The site on this YcfA family protein from Nostoc posed a problem of mixed chemistry. Its strands displayed isoleucine and valine side chains among arginines, glutamates and a histidine, so a binder had to sit against greasy and charged groups lying side by side.

Target sequence: MSQQDKLLDKILSGTSDTDIPFAQLWQLLYTLGFEERIRGDHRIFVKADVEEILNLQHKKGKAKSYQIKQVRAVILKYKLGSKNNVSV

Starting minibinder, 89 residues: EITVNIIITHRGKETGRRILMEEDEKLSDEENLSLAIEIAKIVVKMLMKELSKNATASAIMIATDKKGKTASGSITRNPDGEISESENQ

Backbone model:
Amino acid sequence: MSQQDKLLDKILSGTSDTDIPFAQLWQLLYTLGFEERIRGDHRIFVKADVEEILNLQHKKGKAKSYQIKQVRAVILKYKLGSKNNVSV
Amino acid sequence: EITVNIIITHRGKETGRRILMEEDEKLSDEENLSLAIEIAKIVVKMLMKELSKNATASAIMIATDKKGKTASGSITRNPDGEISESENQ
């Protein structure tokens, strides 16, 4: 099971939103097809047909909990998180 | 918290987007608002890439902090792909 598969499971389960390394979060979004831009400590993610704009900021290398909740909501709303599903 | 409201006009149609940003305690109010506008300009450029280049695309961005202070900016992309920008003027 890949490190990204484990992270995806953790985010979707909602068991902890406070112990997620920021680098793993943005790598997951890249894998899900988001286009990114970087400005200082911000990583900005946009994906075609996704209305929400994810402006991610980190604290000491970890994602903020409200950002994890935003990412989870977007993944669920647009069904991006299916592991063996080609829908992403 | 800073909210940036973005209105993009393309081919006579207006669309709105919103960005949320937490203030950086190490930055002044003015610096936080300026950073918010910079981030909004990045988003506008990403969104405009999805719009037909045959028509002018323009955007107005207004950042507002929790104290009611504001900053603004604009971006216009001409049909030849040239982008012009302004801010707080």

Every structure and binding effect described here was computed, and none was measured.

The starting binder met the target mainly through its second strand and first helix. Each candidate was made from the best design so far, called the template, and was compared with it.

The first candidate combined Arg17Gly and Ile19Val in the binder's second strand. Both original residues rested on target Ile53, and Ile19 also reached target Asn55. The pair was predicted to render the binder far less potent than the template. No reliable pose emerged. The smaller side chains probably left Ile53 uncovered, and glycine may have loosened the strand, but the two effects could not be separated.

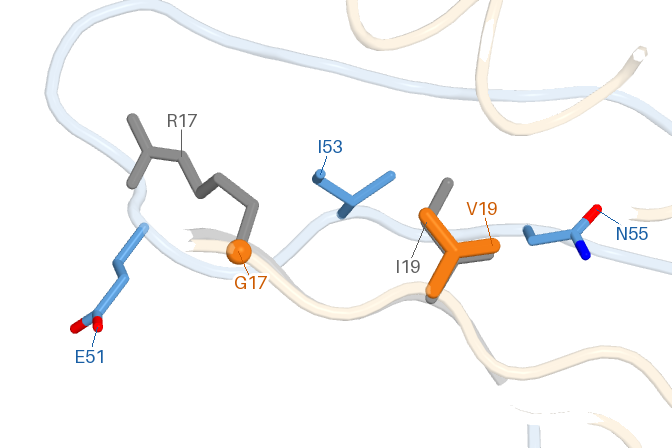
Arg17Gly and Ile19Val laid onto the template's pose near target Glu51, Ile53 and Asn55, with old side chains gray, new ones orange and target residues blue. Dashes in these pictures mark polar contacts in a single prediction; some don't hold up in repeat predictions, and the text doesn't count them.

Next came Leu20Val, where the binder's strand backbone hydrogen-bonded to target Asn55, and Leu35Glu, where its helix grazed target Arg39 and His42. Introducing them gave essentially no shift in predicted binding, and neither was kept. Val20 made a backbone hydrogen bond to target Gln70. Glu35 formed a salt bridge with target Arg39 while binder Glu38 lost its own, suggesting an exchange of contacts with little net gain.

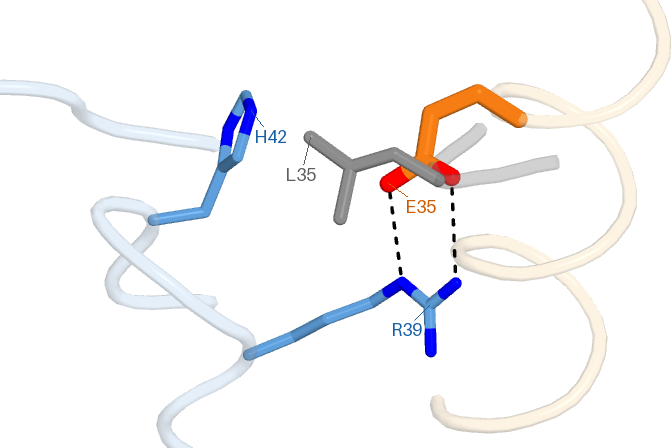
Leu35Glu beside target Arg39 and His42.

Glu1Met changed the binder's first residue, which had no steady contact, and Ile39Leu changed a helix residue lying on target His42 and Ile44. The computed effect was favorable, and this candidate became the template. Met1 settled on target Tyr66, which binder Glu22 ceased to pack against, while Leu39 kept the old partners and added target Arg39. Either new nonpolar contact could have supplied the gain.

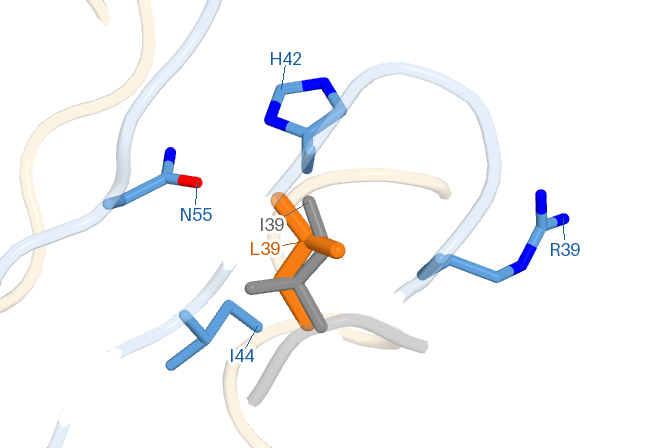
Ile39Leu among target Arg39, His42, Ile44 and Asn55.

In the binder's helix, Glu38Lys replaced the salt-bridge partner of target Arg39, and Ile42Met replaced a residue touching target Arg37, Arg39 and Ile44. After these replacements, the binder showed a loss in predicted affinity. Lys38 found no steady partner, and Met42 retained only Arg39. A positive charge beside an arginine and reduced packing were both plausible causes.

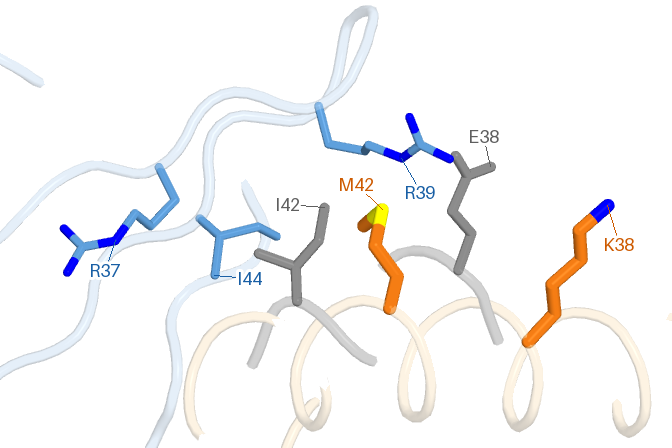
Glu38Lys and Ile42Met with target Arg37, Arg39 and Ile44.

Met46Lys altered the binder helix where it lay across target Glu35, Arg37 and Val46. The replacement was expected to leave the binder much less potent, and the complex could not be modelled with confidence. Lysine resembles methionine in length, but its charged tip probably suited neither the valine nor the neighboring arginine.

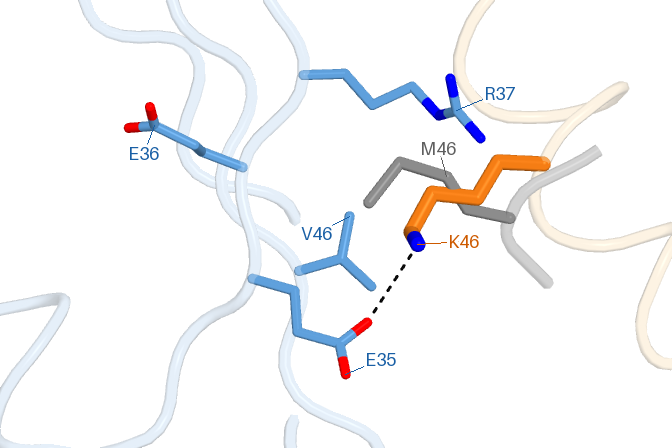
Met46Lys with target Glu35, Glu36, Arg37 and Val46.

Leu39Asn changed only the binder leucine that touched target Arg39, His42 and Ile44. Introducing it brought a steep decline in predicted binding, with no dependable pose. Since asparagine is roughly leucine's shape but polar, the result suggested that this patch needed a hydrocarbon surface.

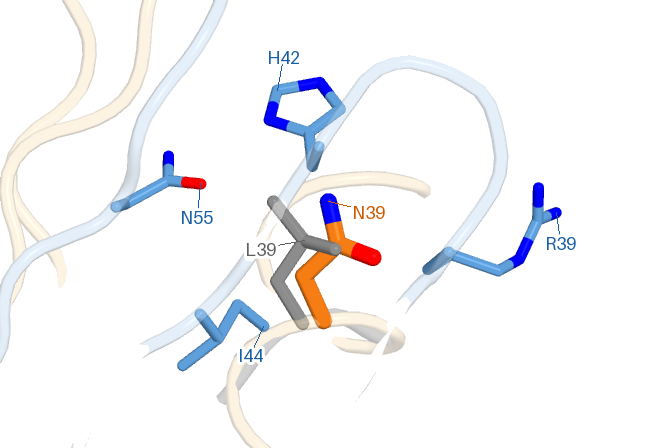
Leu39Asn laid onto the template's pose near target Arg39, His42, Ile44 and Asn55.

Leu39Phe changed the same leucine and came with Lys49Ile, which replaced a binder helix lysine paired with target Glu35 and close to target Arg37. The modelled effect was strongly unfavorable. Phe39 touched target His42, Ile44 and Asn55 but not Arg39, Ile49 made no steady contact, and binder Leu20 lost its backbone bond to Asn55. The ring may have crowded the binder's strand, although the missing salt bridge could also have mattered.

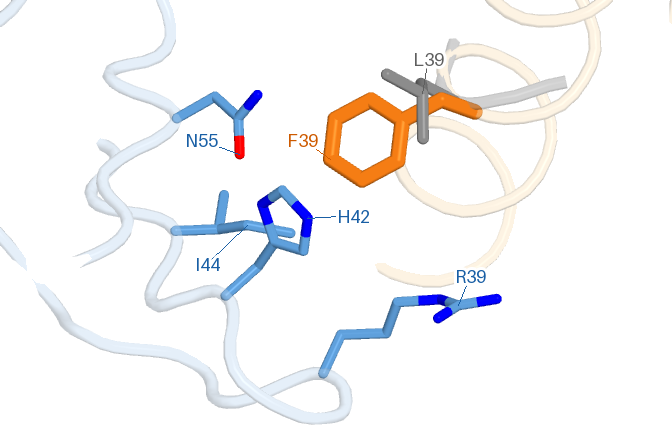
Leu39Phe near target Arg39, His42, Ile44 and Asn55, with the old binder laid onto the new pose.

Arg17Gln and Arg18Val replaced adjacent arginines on the binder's strand. Arg17 had leaned on target Glu51 and Ile53 and hydrogen-bonded to the Glu51 backbone, whereas Arg18 only brushed Ile53. Afterward the binder showed a large loss in predicted affinity and had no trustworthy pose. Removing positive charge beside the target's acidic loop was a likely cause.

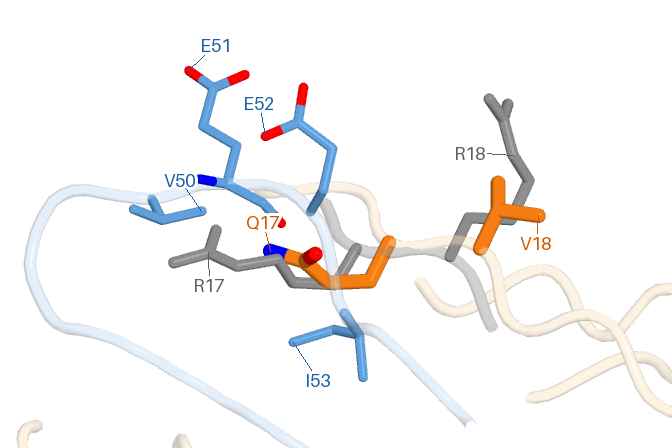
Arg17Gln and Arg18Val beside target Val50, Glu51, Glu52 and Ile53.

Gly16Glu, at a binder strand position without steady contact, accompanied Ile42Val, at the helix position touching target Arg37, Arg39 and Ile44. Together they were predicted to make the binder far less potent. Val42 kept the same partners, Glu16 grazed target Glu51, and binder Glu22 stopped packing against target Lys64. These modest changes did not explain so large a drop, though repulsion between Glu16 and the acidic loop may have contributed.

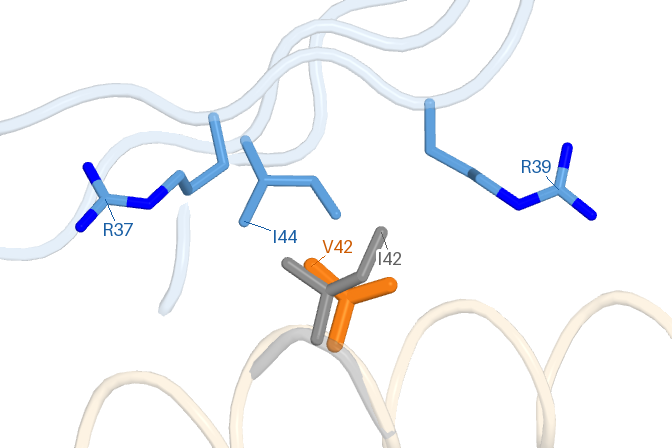
Ile42Val with target Arg37, Arg39 and Ile44.

Leu20Arg changed the binder strand residue whose backbone bonded to target Asn55. Its introduction produced a sharp decline in computed binding, and no convincing pose remained. A backbone bond alone could not explain this sensitivity to the side chain. As valine had been tolerated in an earlier pair, arginine's length or charge was the likely difficulty.

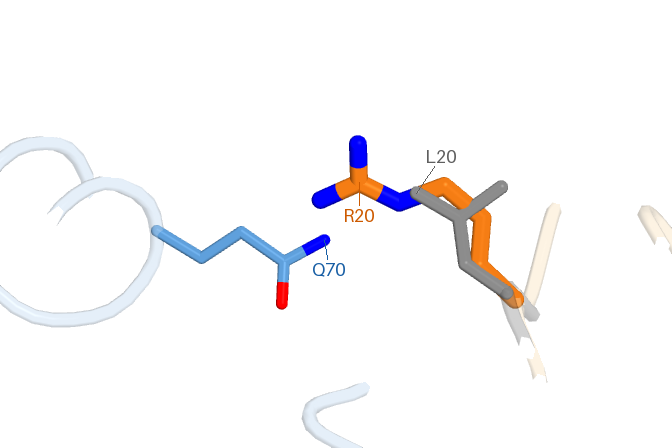
Leu20Arg laid onto the template's pose near target Gln70.

Ile19Met replaced the binder strand residue resting on target Ile53 and Asn55. The predicted effect was favorable, and the replacement was carried forward. Met19 kept both partners, while binder Arg18 gained backbone-to-backbone hydrogen bonds with target Glu51 and Ile53 and a salt bridge to Glu51. Some packing was lost elsewhere, but the flexible, unbranched methionine may have let the two backbones pair more closely.

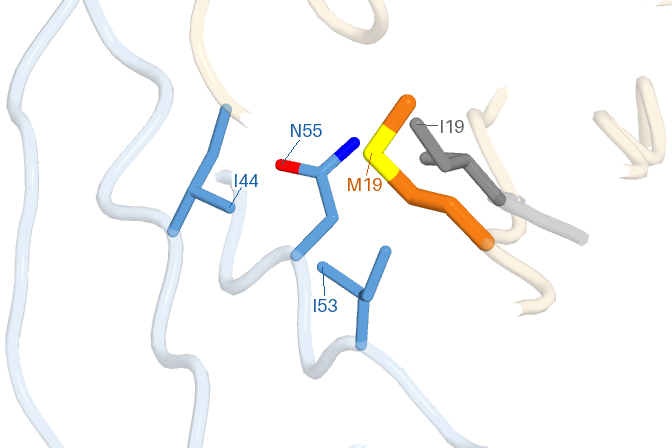
Ile19Met with target Ile44, Ile53 and Asn55.

Arg17Lys exchanged the binder arginine lying against target Glu51 and Ile53 for another long cation. After it, predicted affinity stood about level with the template, so arginine stayed. Lys17 preserved that packing and hydrogen-bonded to the backbone of target Lys47, Ala48 and Val50. Either side chain apparently could lay its stem on Ile53 and offer a positive tip to the loop.

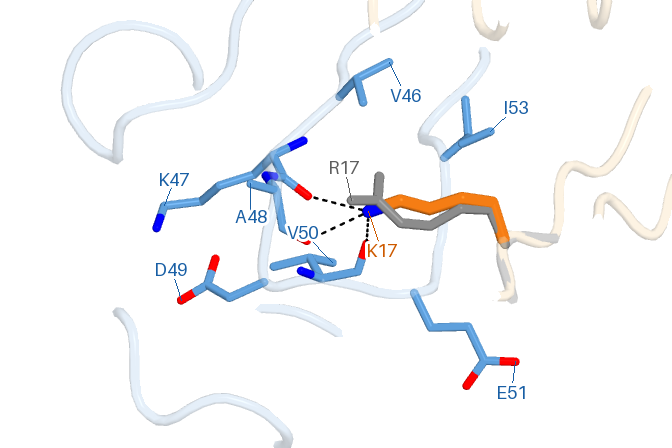
Arg17Lys beside target Val46, Ile53 and the loop from Lys47 to Glu51.

Gly16Lys added a side chain where the binder's strand only skimmed target Glu51. It was predicted to render the binder more potent, and it entered the template. Lys16 itself still made little contact, but binder Arg17 gained a hydrogen bond to the backbone of target Val50. Attraction to the acidic loop was a reasonable inference, consistent with the poor showing of the pair that had put glutamate here.

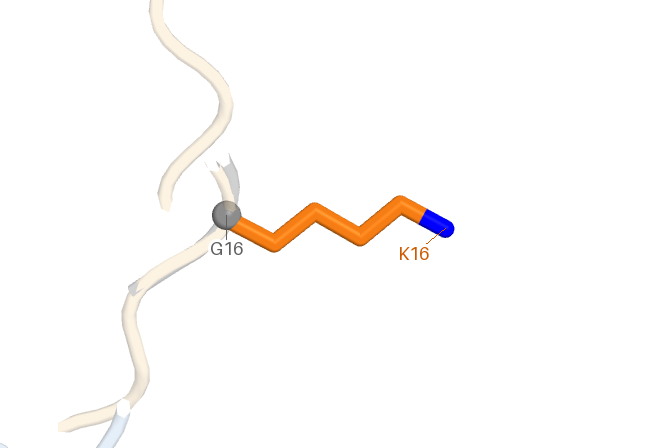
Gly16Lys, with no target residue near enough to be drawn.

Met1Glu restored the binder's original first residue in place of the methionine on target Tyr66, while Glu50Ser changed a helix residue with no steady partner. Introducing both gave a decline in predicted binding. Glu1 hydrogen-bonded to Tyr66 and Ser50 stayed unengaged, while binder Glu22 and Leu20 lost their bonds to target Tyr66 and Asn55, respectively. This hinted that methionine suited the aromatic ring better, without isolating its contribution.

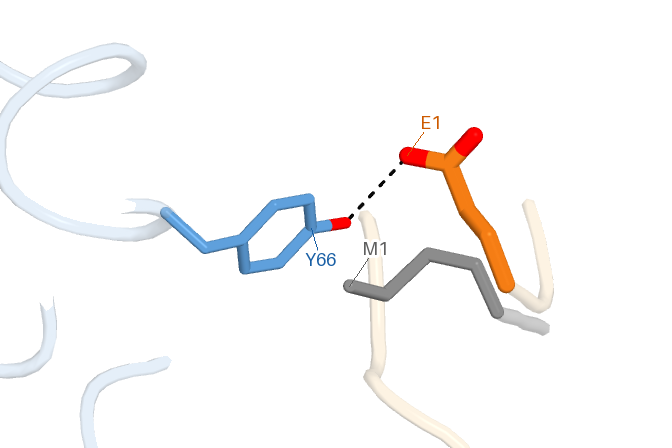
Met1Glu beside target Tyr66.

Ser84Lys lay in the binder's fifth strand, where serine had no lasting target contact. The computed effect was about neutral, and the template was retained. Lysine found no partner either, suggesting that added positive charge helped only where it was suitably placed.

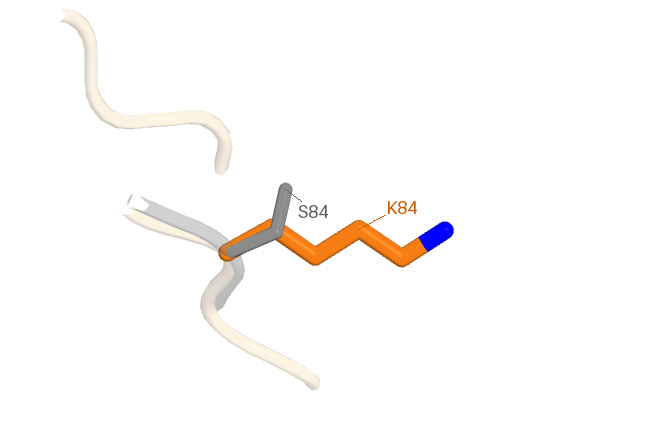
Ser84Lys, with no target residue within drawing range.

Arg17Ile replaced the binder arginine that now bonded to the backbone of target Val50 and rested on Glu51 and Ile53. After this replacement, the binder showed a large loss in expected affinity and could not be placed reliably. Set beside the tolerated lysine, the result implied that hydrophobicity was insufficient here and that reach and a positive tip mattered.

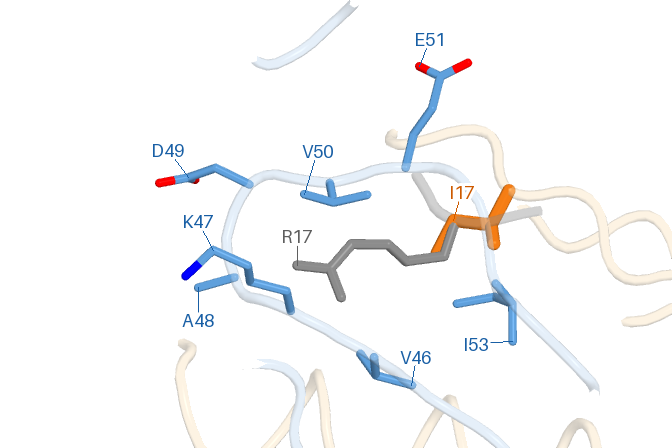
Arg17Ile with target Val46, Ile53 and the loop from Lys47 to Glu51.

Leu39Lys and Val43Ile both altered the binder's helix, where leucine covered target Arg39, His42 and Ile44, and valine touched target Val46 and Ile53. The pair was predicted to leave the binder far less potent. The pose shifted, with Lys39 merely brushing His42 and Ile43 lying on Ile44 and Ile53, and binder Met19 lost its contact with Ile53. A charge on the nonpolar patch was the likelier fault, given the asparagine result, but the larger Ile43 could not be excluded.

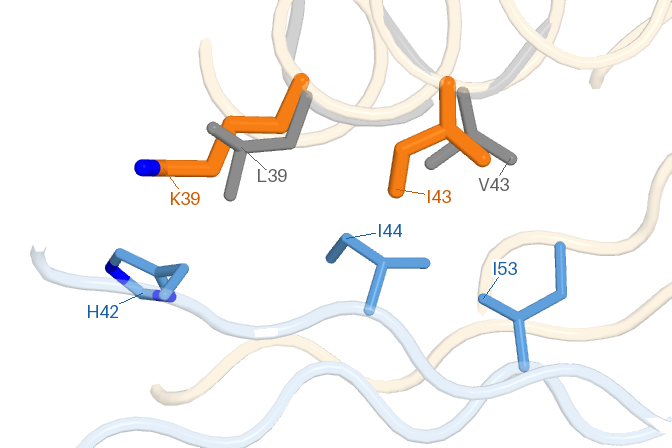
Leu39Lys and Val43Ile near target His42, Ile44 and Ile53, with the old binder laid onto the new pose.

Glu38Phe replaced the binder glutamate paired with target Arg39, and Ile42Arg replaced the isoleucine against target Arg37 and Arg39. The modelled effect was strongly unfavorable. Phe38 had no steady contact, Arg42 lay on target Ile38 instead, and binder Leu39 lost its hold on target Arg39 and Ile44. Removing an acid and adding a cation probably made the helix a poor match for the target's arginines.

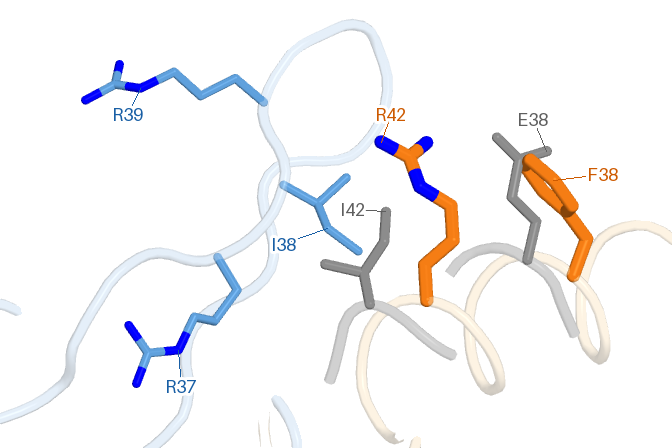
Glu38Phe and Ile42Arg with target Arg37, Ile38 and Arg39.

Met21Glu changed the binder strand residue that leaned on target His42. Introducing it gave a steep decline in predicted binding. Glu21 hydrogen-bonded to target Asn55, but binder Glu22 lost its bond to target Tyr66, and binder Ile42 and Val43 slipped off target Arg37 and Val46. The new bond probably did not repay the cost of drawing a carboxylate out of water.

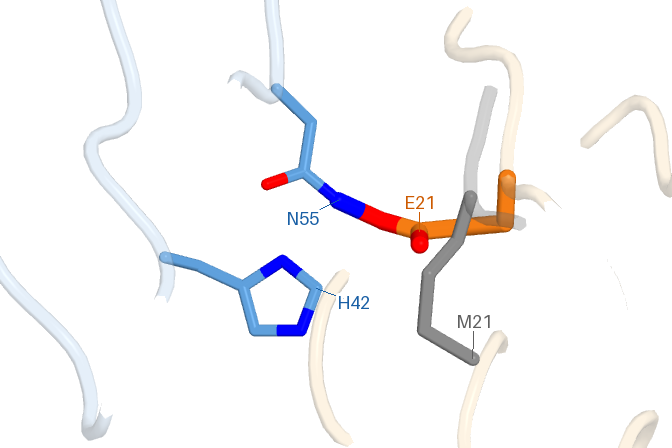
Met21Glu with target His42 and Asn55.

The best design overall was the template established by Gly16Lys, which also carried Glu1Met, Ile39Leu and Ile19Met. It ranked far above the start in predicted binding, and its interface was modelled with confidence.

Final sequence: MITVNIIITHRGKETKRRMLMEEDEKLSDEENLSLAIELAKIVVKMLMKELSKNATASAIMIATDKKGKTASGSITRNPDGEISESENQ

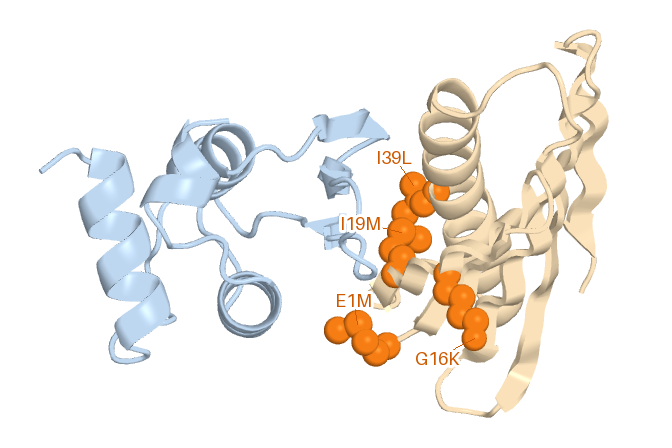
The whole final complex, with the target pale blue, the binder pale orange and side chains that differ from the start as orange spheres.

The predictions favored a binder that covered the target's His42, Ile44, Val46 and Ile53 with nonpolar side chains of moderate size. Binder Met19 and Met21 did this from the strand, and Leu39, Val43 and Met46 from the helix. Backbone hydrogen bonds from binder Arg18 to target Glu51 and Ile53, and from binder Leu20 to target Asn55, aligned the strand. Beside the target's acidic loop, the predictions preferred arginine or lysine at binder position 17 and lysine at 16. Facing the target's arginines, they supported keeping binder Glu38 and Ile42, and on target Tyr66 they supported binder Met1, although these were tested only in pairs.

The clearest things to avoid were the polar or charged replacements tried at binder positions 21, 39 and 46, arginine at 20 and isoleucine at 17. Paired replacements also cautioned against an aromatic ring at binder position 39, an acid at 16 and a cation at 38 or 42. The favored arrangement was a nonpolar center, with charges at its rim opposite in sign to those nearby on the target.